The target is a helix-turn-helix domain-containing protein from Microbacteriaceae.

Target sequence: MERYCLRMNTQTVRQMVASAVTFELGRADRSKRWLSEKTGIPYSTLDRRLKGQKDFTFTDLANIANVLGVSPSVFTPSVFARTETAA

Starting antibody Fv, numbered sequentially along each chain: VH: EVQLVESGGGVVQPGGSLRLSCVASGFTVSKYAMNWVRQAPGKGLEWVAFVTNLFGLQYYAESVRGRFTISRDDSKNTVFLQMDSLRPEDTAIYYCAKGDGDDDTSYFDPNLAHWGQGTLVTVSS VL: QSALTQPASVSGSPGQSITISCTGTSSDVGYSNFVSWYRQHPGEAPKAIIFDVSKRPSGISNRFSGSKFGNTASLTISGLQAEDEADYYCAALDRNRKLLFGGGTKVTVL

The predicted pose of the binder on its target:
């Protein structure tokens, strides 16, 4: 009945955020090393986040958005932009 | 050498289903973004779906969302397109295409470097 | 119709240069360098000729060049030859990581 929950969405959200960061890096033609240097996020930390092994923090995403010159909203999965959360 | 072979096309009535297969050789499908692109007779190319290499995330054209499902079976080095609720406008040659990629995280590059011969899907009313 | 706008046809004489335009929006062509071009001869599968706006896959002649300004990508074919007569499609990855194709351009060698 109440099995409609966000557990599956949580893992997918992590992967979608990592994919969005990777996409924005690629479109800006910037490397993971460049992003590590500009944001101050250690390279190994950034790499684990991009591989979906840990979440980006909100502060990480704000910093990344700033150095890439994009709105932080580009990292927000479309599932968050809609109102179809488990109601 | 890289080869892609599509199969599973045929004639089906509207509302029917088909499952397309794309068997790959010369590379490992899980290391690349894999795509389905279709071409209606006498018309242009239309992207249908792709699946990413790192997380297996699935992306669909709006025209097929909710009706088509892309998947892959890494043990068979094969990509599938399950097509449900078929419509006459889905009539097309369906191509499987290998995106660019490597061991790095550059899996979104839309360089469709290798294409199969295509398989014809006809949805007759 | 198609998400990216290309001219329906372009023609040129052997040895001339032609340019094919591909106009999108700030959400696709104007947003990223994930822009590619494909050539399709009649009865054949498409073949990649340009990726990442201006890069050529191995085996593609340097007569093919790509560029982008604003929301418009361009493919230039210099030294036009008979085998260049084909349909040409641009493609771009939009901000939602959906792949968009242009409507195609028929190139005729006069």
């Amino acid at each position: 009945m109440e099995r409609y929950c966000l557990r599956m969405n949580t893992q997918t959200v992590r992967q979608m955020v990592a994919s969005a960061v990777t996409f924005e890096l690629g479109r800006a033609d910037r490397s993971k090393r460049w992003l590590s240097e500009k944001t101050g996020i250690p390279y190994s930390t950034l790499d684990r986040r991009l591989k979906g092994q840990k979440d980006f923090t909100f502060t990480d995403l704000a910093n990344i958005a700033n150095v890439l010159g994009v709105s932080p909203s580009v990292f927000t999965p479309s599932v968050f932009a809609r109102t179809e959360t488990a109601a | 050498e890289v080869q892609l072979v599509e199969s599973g096309g045929g004639v089906v009535q509207p509302g029917g289903s088909l499952r397309l297969s794309c068997v790959a050789s010369g590379f490992t499908v899980s290391k690349y973004a894999m795509n389905w692109v279709r071409q209606a007779p006498g018309k242009g190319l239309e992207w249908v779906a792709f699946v990413t290499n790192l997380f297996g995330l699935q992306y669909y054209a709006e025209s097929v969302r909710g009706r088509f499902t892309i998947s892959r079976d890494d043990s068979k080095n094969t990509v599938f397109l399950q097509m449900d609720s078929l419509r006459p406008e889905d009539t097309a040659i369906y191509y499987c295409a290998k995106g660019d990629g490597d061991d790095d995280t550059s899996y979104f590059d839309p360089n469709l470097a290798h294409w199969g011969q295509g398989t014809l899907v006809t949805v007759s009313s | 119709q198609s998400a990216l706008t290309q001219p329906a046809s372009v023609s040129g004489s052997p040895g001339q240069s032609i340019t094919i335009s591909c106009t999108g929006t700030s959400s696709d062509v104007g947003y990223s360098n994930f822009v590619s071009w494909y050539r399709q001869h009649p009865g054949e599968a498409p073949k990649a000729i340009i990726f990442d706006v201006s890069k050529r896959p191995s085996g593609i002649s340097n007569r093919f060049s790509g560029s982008k300004f604003g929301n418009t990508a361009s493919l230039t074919i210099s030294g036009l030859q008979a085998e260049d007569e084909a349909d040409y499609y641009c493609a771009a990855l939009d901000r939602n990581r959906k792949l968009l194709f242009g409507g195609g351009t028929k190139v005729t060698v006069l």

Every structure and binding outcome here is computed, not measured.

## Step 1: Light Tyr31

Q: Is aspartate in place of light Tyr31 an upgrade?

A: Yes, a predicted upgrade, and it becomes the working design. Tyrosine lay against target Phe23, Glu24 and Arg27, whereas aspartate only grazes Arg27. However, light Ser27 gains a backbone hydrogen bond to that arginine, and light Asn33 meets target Asp29. A small, negative side chain may suit the positive arginine nearby.

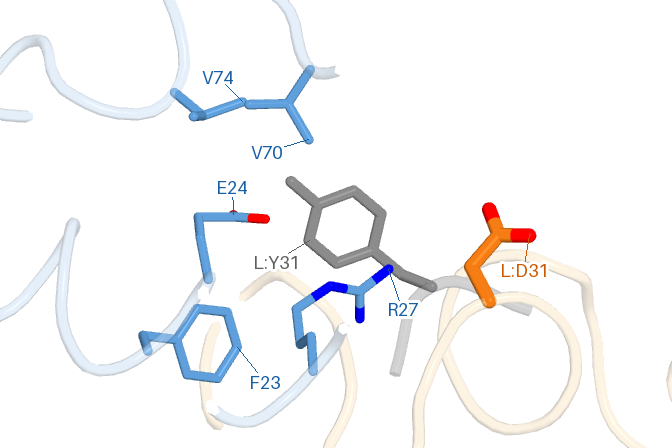
Light Tyr31 (gray) becomes aspartate (orange) near target Phe23, Glu24 and Arg27 (blue). These views use one predicted model apiece and draw its polar contacts as dashes; only those that persist from model to model count as bonds in the text.

## Step 2: Heavy 55 and 59, light 31

Q: How does binding change with glutamine in place of heavy Phe55, glutamate for heavy Tyr59 and asparagine for light Asp31?

A: Predicted binding erodes sharply, with no reliable pose. Losing the ring that covered target Gln15, Ala18, Lys51 and Gly52 may contribute, but the swaps cannot be separated.

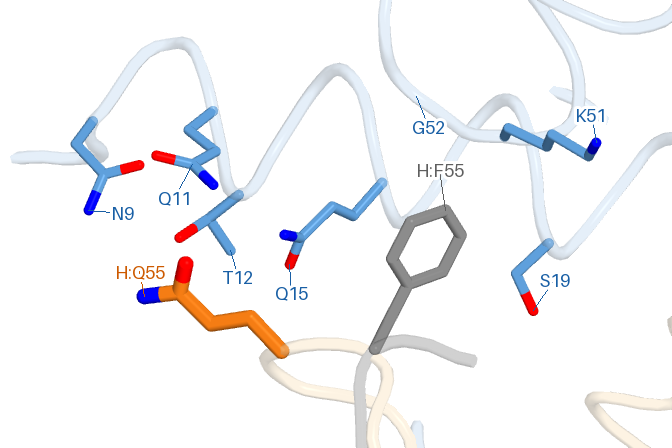
Glutamine replaces heavy Phe55, overlaid on the earlier pose near target Gln15, Lys51 and Gly52.

## Step 3: Heavy 57 and 106, light 34

Q: Say we put phenylalanine in place of heavy Leu57, glutamine for heavy Ser106 and leucine for light Phe34. Gain, loss or no real change?

A: A predicted gain, and all three join the working design, sharing the credit. Where heavy Leu57 only brushed target Ser19, the broader ring rests on Gln15, Met16, Ser19 and Ala87. Heavy 106 trades a faint touch on target Thr22 for a hydrogen bond to Ser19. Light Leu34 preserves contact with target Phe23, Gly26 and Arg27.

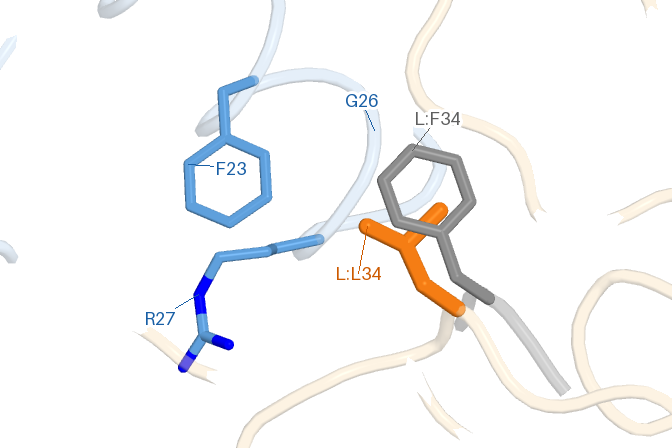
Leucine replaces light Phe34 beside target Phe23, Gly26 and Arg27.

## Step 4: Light Leu34

Q: Does binding survive histidine in place of light Leu34 intact?

A: No, it is predicted to weaken. Histidine hydrogen-bonds to the backbone of target Gly26 but gives up leucine's packing against Phe23 and Arg27. Nonpolar contact seems worth more here, and leucine stays.

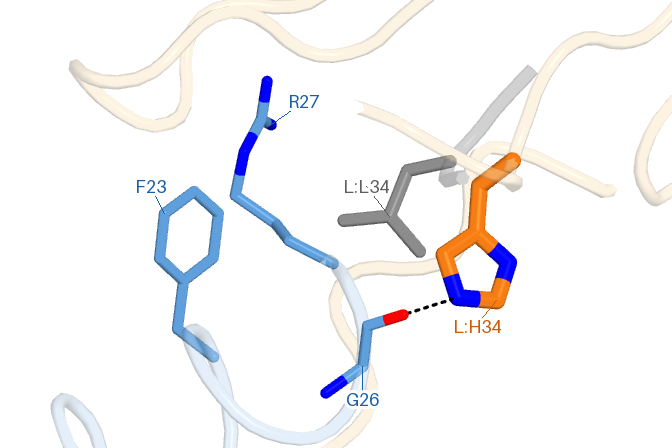
Histidine replaces light Leu34 beside target Phe23, Gly26 and Arg27.

## Step 5: Light Ser32

Q: Is threonine in place of light Ser32 an upgrade?

A: No, a predicted downgrade, so serine stays. Serine nestles against target Arg27, while threonine hardly reaches it, perhaps because its branched shape fits poorly. Light Arg97 also loses its hydrogen bond to target Ser19.

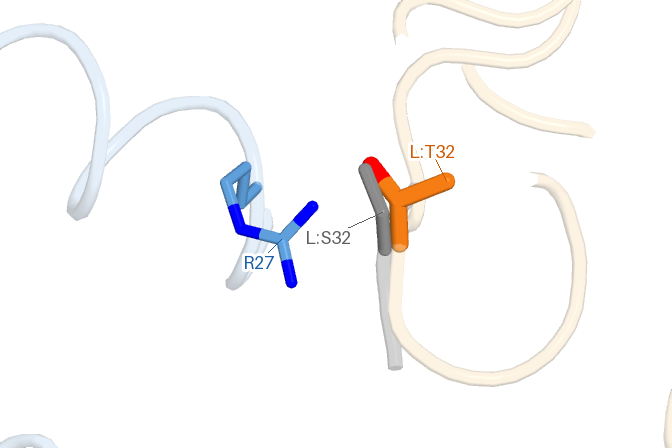
Threonine replaces light Ser32 near target Arg27.

## Step 6: Light 33, 93 and 97

Q: What happens with methionine in place of light Asn33 and isoleucine for both light Leu93 and Arg97?

A: Modelled binding erodes badly, and the swaps are dropped. Both isoleucines still touch target Phe23. But nonpolar side chains cannot supply asparagine's hydrogen bond to the target Arg27 backbone, or arginine's to target Ser19, which may explain the combined loss.

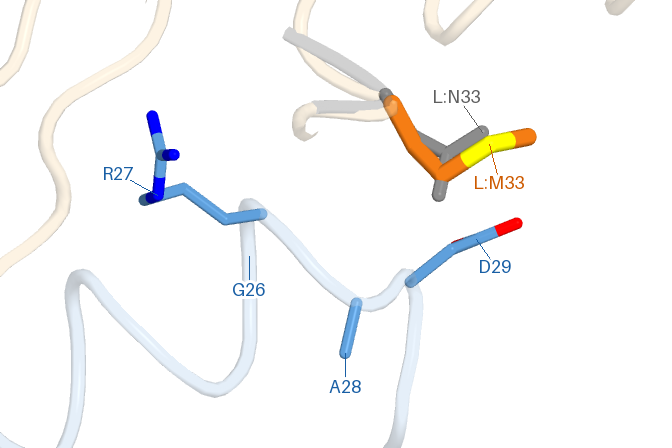
Methionine replaces light Asn33 near target Arg27, Ala28 and Asp29.

## Step 7: Light Ser32

Q: Say we put alanine in place of light Ser32. Gain, loss or no real change?

A: A large predicted loss. Alanine still meets target Arg27, but light Asn33 loses its hydrogen bonds there, and light Leu34 leaves target Phe23. Serine, which is kept, may position the loop through its hydroxyl.

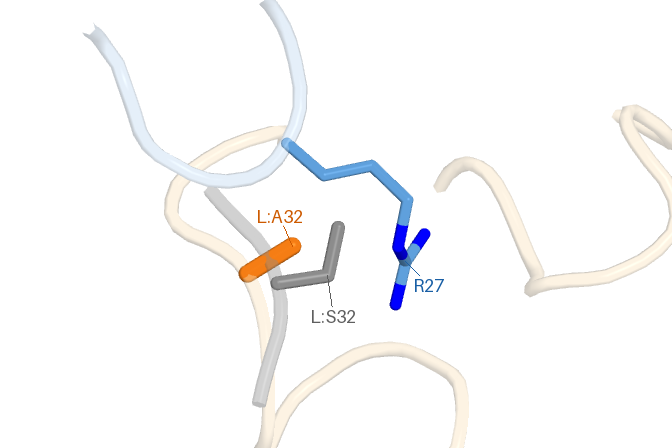
Alanine replaces light Ser32 near target Arg27.

## Step 8: Light Asp31

Q: Does binding survive glycine in place of light Asp31 intact?

A: No, predicted binding weakens greatly, so aspartate remains. Glycine adds a backbone hydrogen bond to target Arg27, which aspartate only skimmed, but light Ser27 and Asn33 lose theirs. Its flexibility may unsettle the loop.

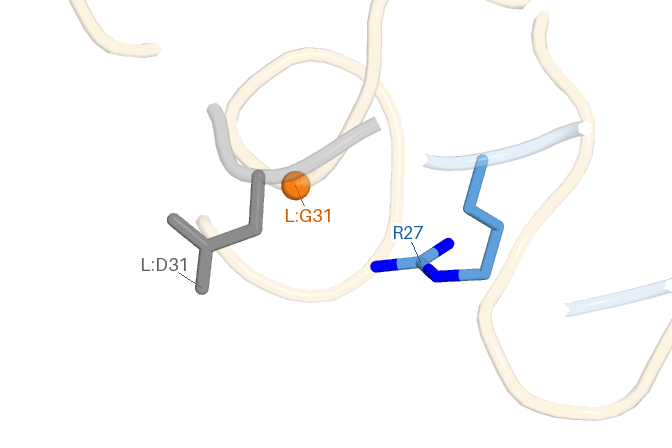
Glycine replaces light Asp31 near target Arg27.

## Step 9: Heavy 55, light 93 and 97

Q: Is leucine in place of heavy Phe55, with aspartate for light Leu93 and tyrosine for light Arg97, an upgrade?

A: No, a steep predicted downgrade, and it is discarded. No dependable pose emerges. One suspect among the three is the charge introduced where light Leu93 met the greasy ring of target Phe23.

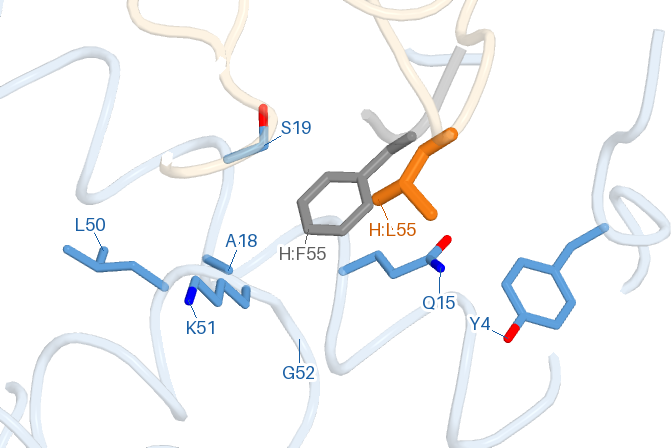
Leucine replaces heavy Phe55, overlaid on the earlier pose near target Gln15, Ala18 and Lys51.

## Step 10: Light Asp31

Q: How does tryptophan in place of light Asp31 change binding?

A: It severely erodes predicted binding. Tryptophan leans on target Phe23 and Arg27, making more contact than aspartate, yet light Ser27 and Asn33 lose their hydrogen bonds to Arg27. Bulk seems to disturb the neighbors, and aspartate stays.

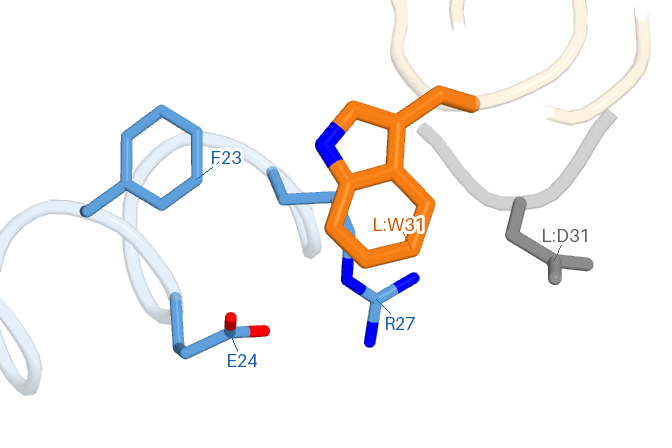
Tryptophan replaces light Asp31 near target Phe23, Glu24 and Arg27.

## Step 11: Light Ser32

Q: Say we put phenylalanine in place of light Ser32. Gain, loss or no real change?

A: A large computed loss, so serine is retained. The ring reaches target Phe23 as well as Arg27, but the pose shifts, and light Ser27 and Asn33 no longer hydrogen-bond to Arg27. There appears to be little room here.

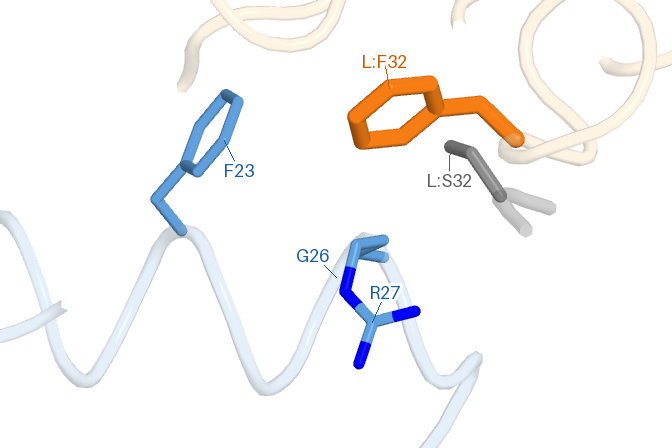
Phenylalanine replaces light Ser32 near target Phe23, Gly26 and Arg27.

## Step 12: Light Leu34

Q: Does binding survive aspartate in place of light Leu34 intact?

A: No, it is predicted to weaken drastically, leaving no trustworthy pose. Leucine, which stays, covers target Phe23, Gly26 and Arg27. Burying a charge against that patch is probably costly.

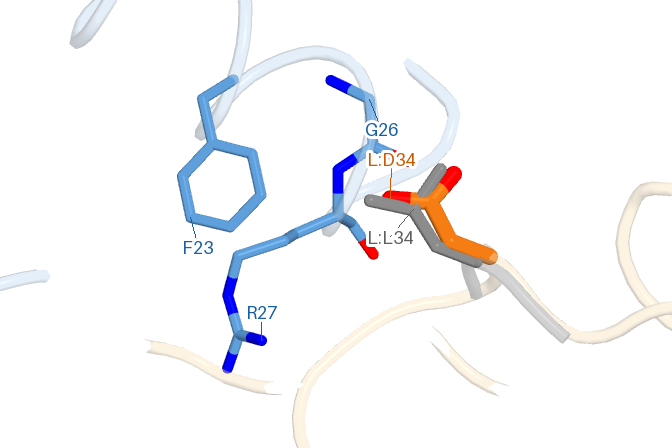
Aspartate replaces light Leu34, overlaid on the earlier pose beside target Phe23, Gly26 and Arg27.

## Step 13: Heavy 58, light 32 and 97

Q: Is leucine in place of heavy Gln58, with tryptophan for both light Ser32 and Arg97, an upgrade?

A: No, a major predicted downgrade with an uncertain pose, and nothing carries forward. Heavy Gln58 only grazed target Thr85. The tryptophans might crowd target Arg27 and Phe23, though no swap is isolated.

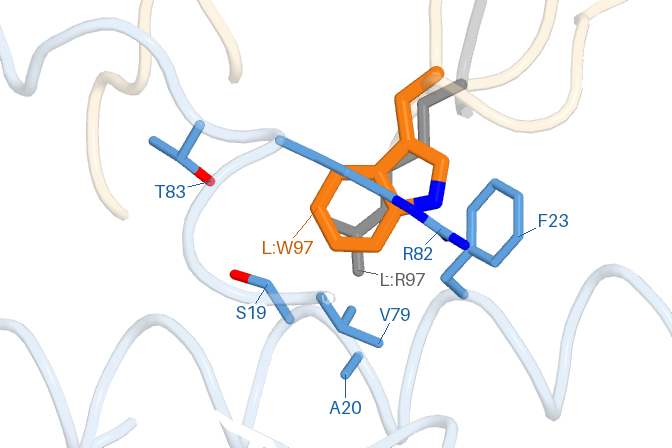
Tryptophan replaces light Arg97 near target Ser19, Ala20 and Phe23.

## Step 14: Heavy 55 and 108, light 95

Q: How does binding change with serine in place of heavy Phe55 and tyrosine for both heavy Phe108 and light Arg95?

A: Predicted binding erodes steeply, with no convincing pose, and the set is dropped. The cause could be losing heavy Phe55's ring, adding a hydroxyl near target Ser19 and Phe23, or removing light Arg95's salt bridge to target Glu24.

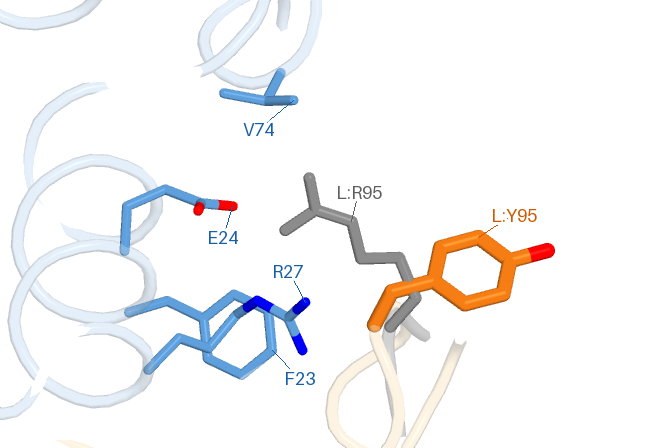
Tyrosine replaces light Arg95, overlaid on the earlier pose near target Phe23, Glu24 and Arg27.

## Step 15: Light 32 to 34

Q: Say the light chain takes aspartate in place of Ser32, tyrosine for Asn33 and glutamate for Leu34. Gain, loss or no real change?

A: A large predicted loss with no settled pose, so the working design stands. All three original residues contact target Arg27, and added negative charge apparently cannot replace their fit.

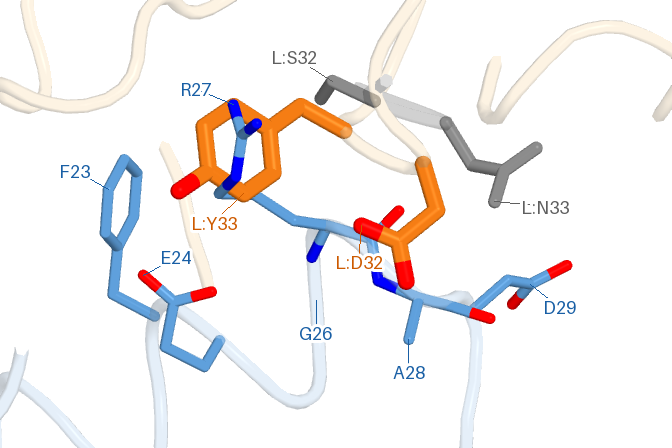
Aspartate and tyrosine replace light Ser32 and Asn33, overlaid on the earlier pose near target Phe23, Arg27 and Asp29.

## Step 16: Heavy Phe57

Q: Does binding survive serine in place of heavy Phe57 intact?

A: No, modelled binding weakens, and phenylalanine stays. The ring spans target Gln15, Met16, Ser19 and Ala87, while serine makes no lasting contact, probably because it is too short.

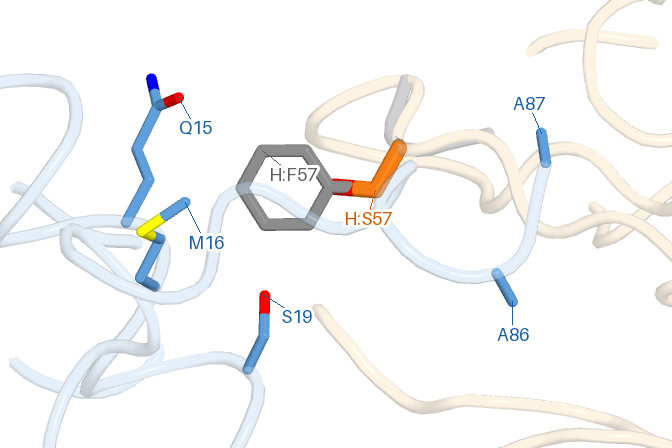
Serine replaces heavy Phe57 near target Gln15, Met16, Ser19 and Ala87.

## What this target wants

The best design combines steps 1 and 3: heavy Phe57 and Gln106 with light Asp31 and Leu34. It is predicted to bind far better than the start, with moderate confidence in the interface.

Final sequence: VH: EVQLVESGGGVVQPGGSLRLSCVASGFTVSKYAMNWVRQAPGKGLEWVAFVTNLFGFQYYAESVRGRFTISRDDSKNTVFLQMDSLRPEDTAIYYCAKGDGDDDTQYFDPNLAHWGQGTLVTVSS VL: QSALTQPASVSGSPGQSITISCTGTSSDVGDSNLVSWYRQHPGEAPKAIIFDVSKRPSGISNRFSGSKFGNTASLTISGLQAEDEADYYCAALDRNRKLLFGGGTKVTVL

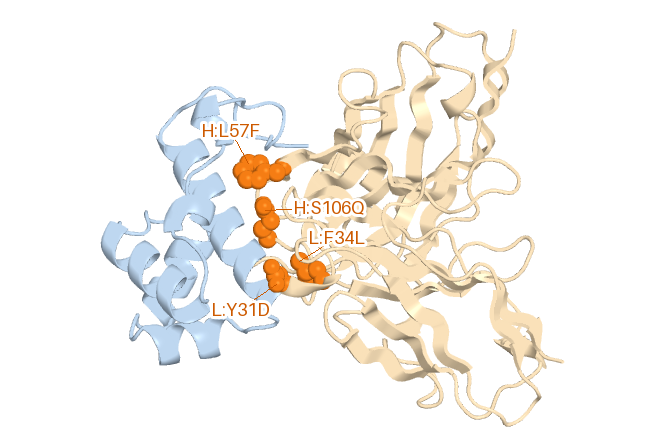
The final complex shows the target in pale blue, the binder in pale orange and the changed side chains as orange spheres.

On the heavy chain, the predictions favor aromatic rings along the target helix: Phe57 by target Met16 and Ser19 and, judging only from combined swaps, Phe55 by Ala18 and Phe108 by Phe23. Target Phe23 also suits nonpolar leucines at light 34 and 93. Polar contacts complete the site, with heavy Gln106 and light Arg97 hydrogen-bonding to target Ser19. Heavy Asp104, light Lys55 and light Arg95 form salt bridges with target Lys51, Asp29 and Glu24, respectively.

Around target Arg27, the predictions favor aspartate at light 31, a small hydroxyl-bearing serine at light 32, and intact hydrogen bonds from light Ser27 and Asn33. They disfavor large rings at light 31 or 32, trimming those positions to glycine and alanine respectively, and polar or charged side chains at light 34. In this loop, a new contact is best judged by what its neighbors give up.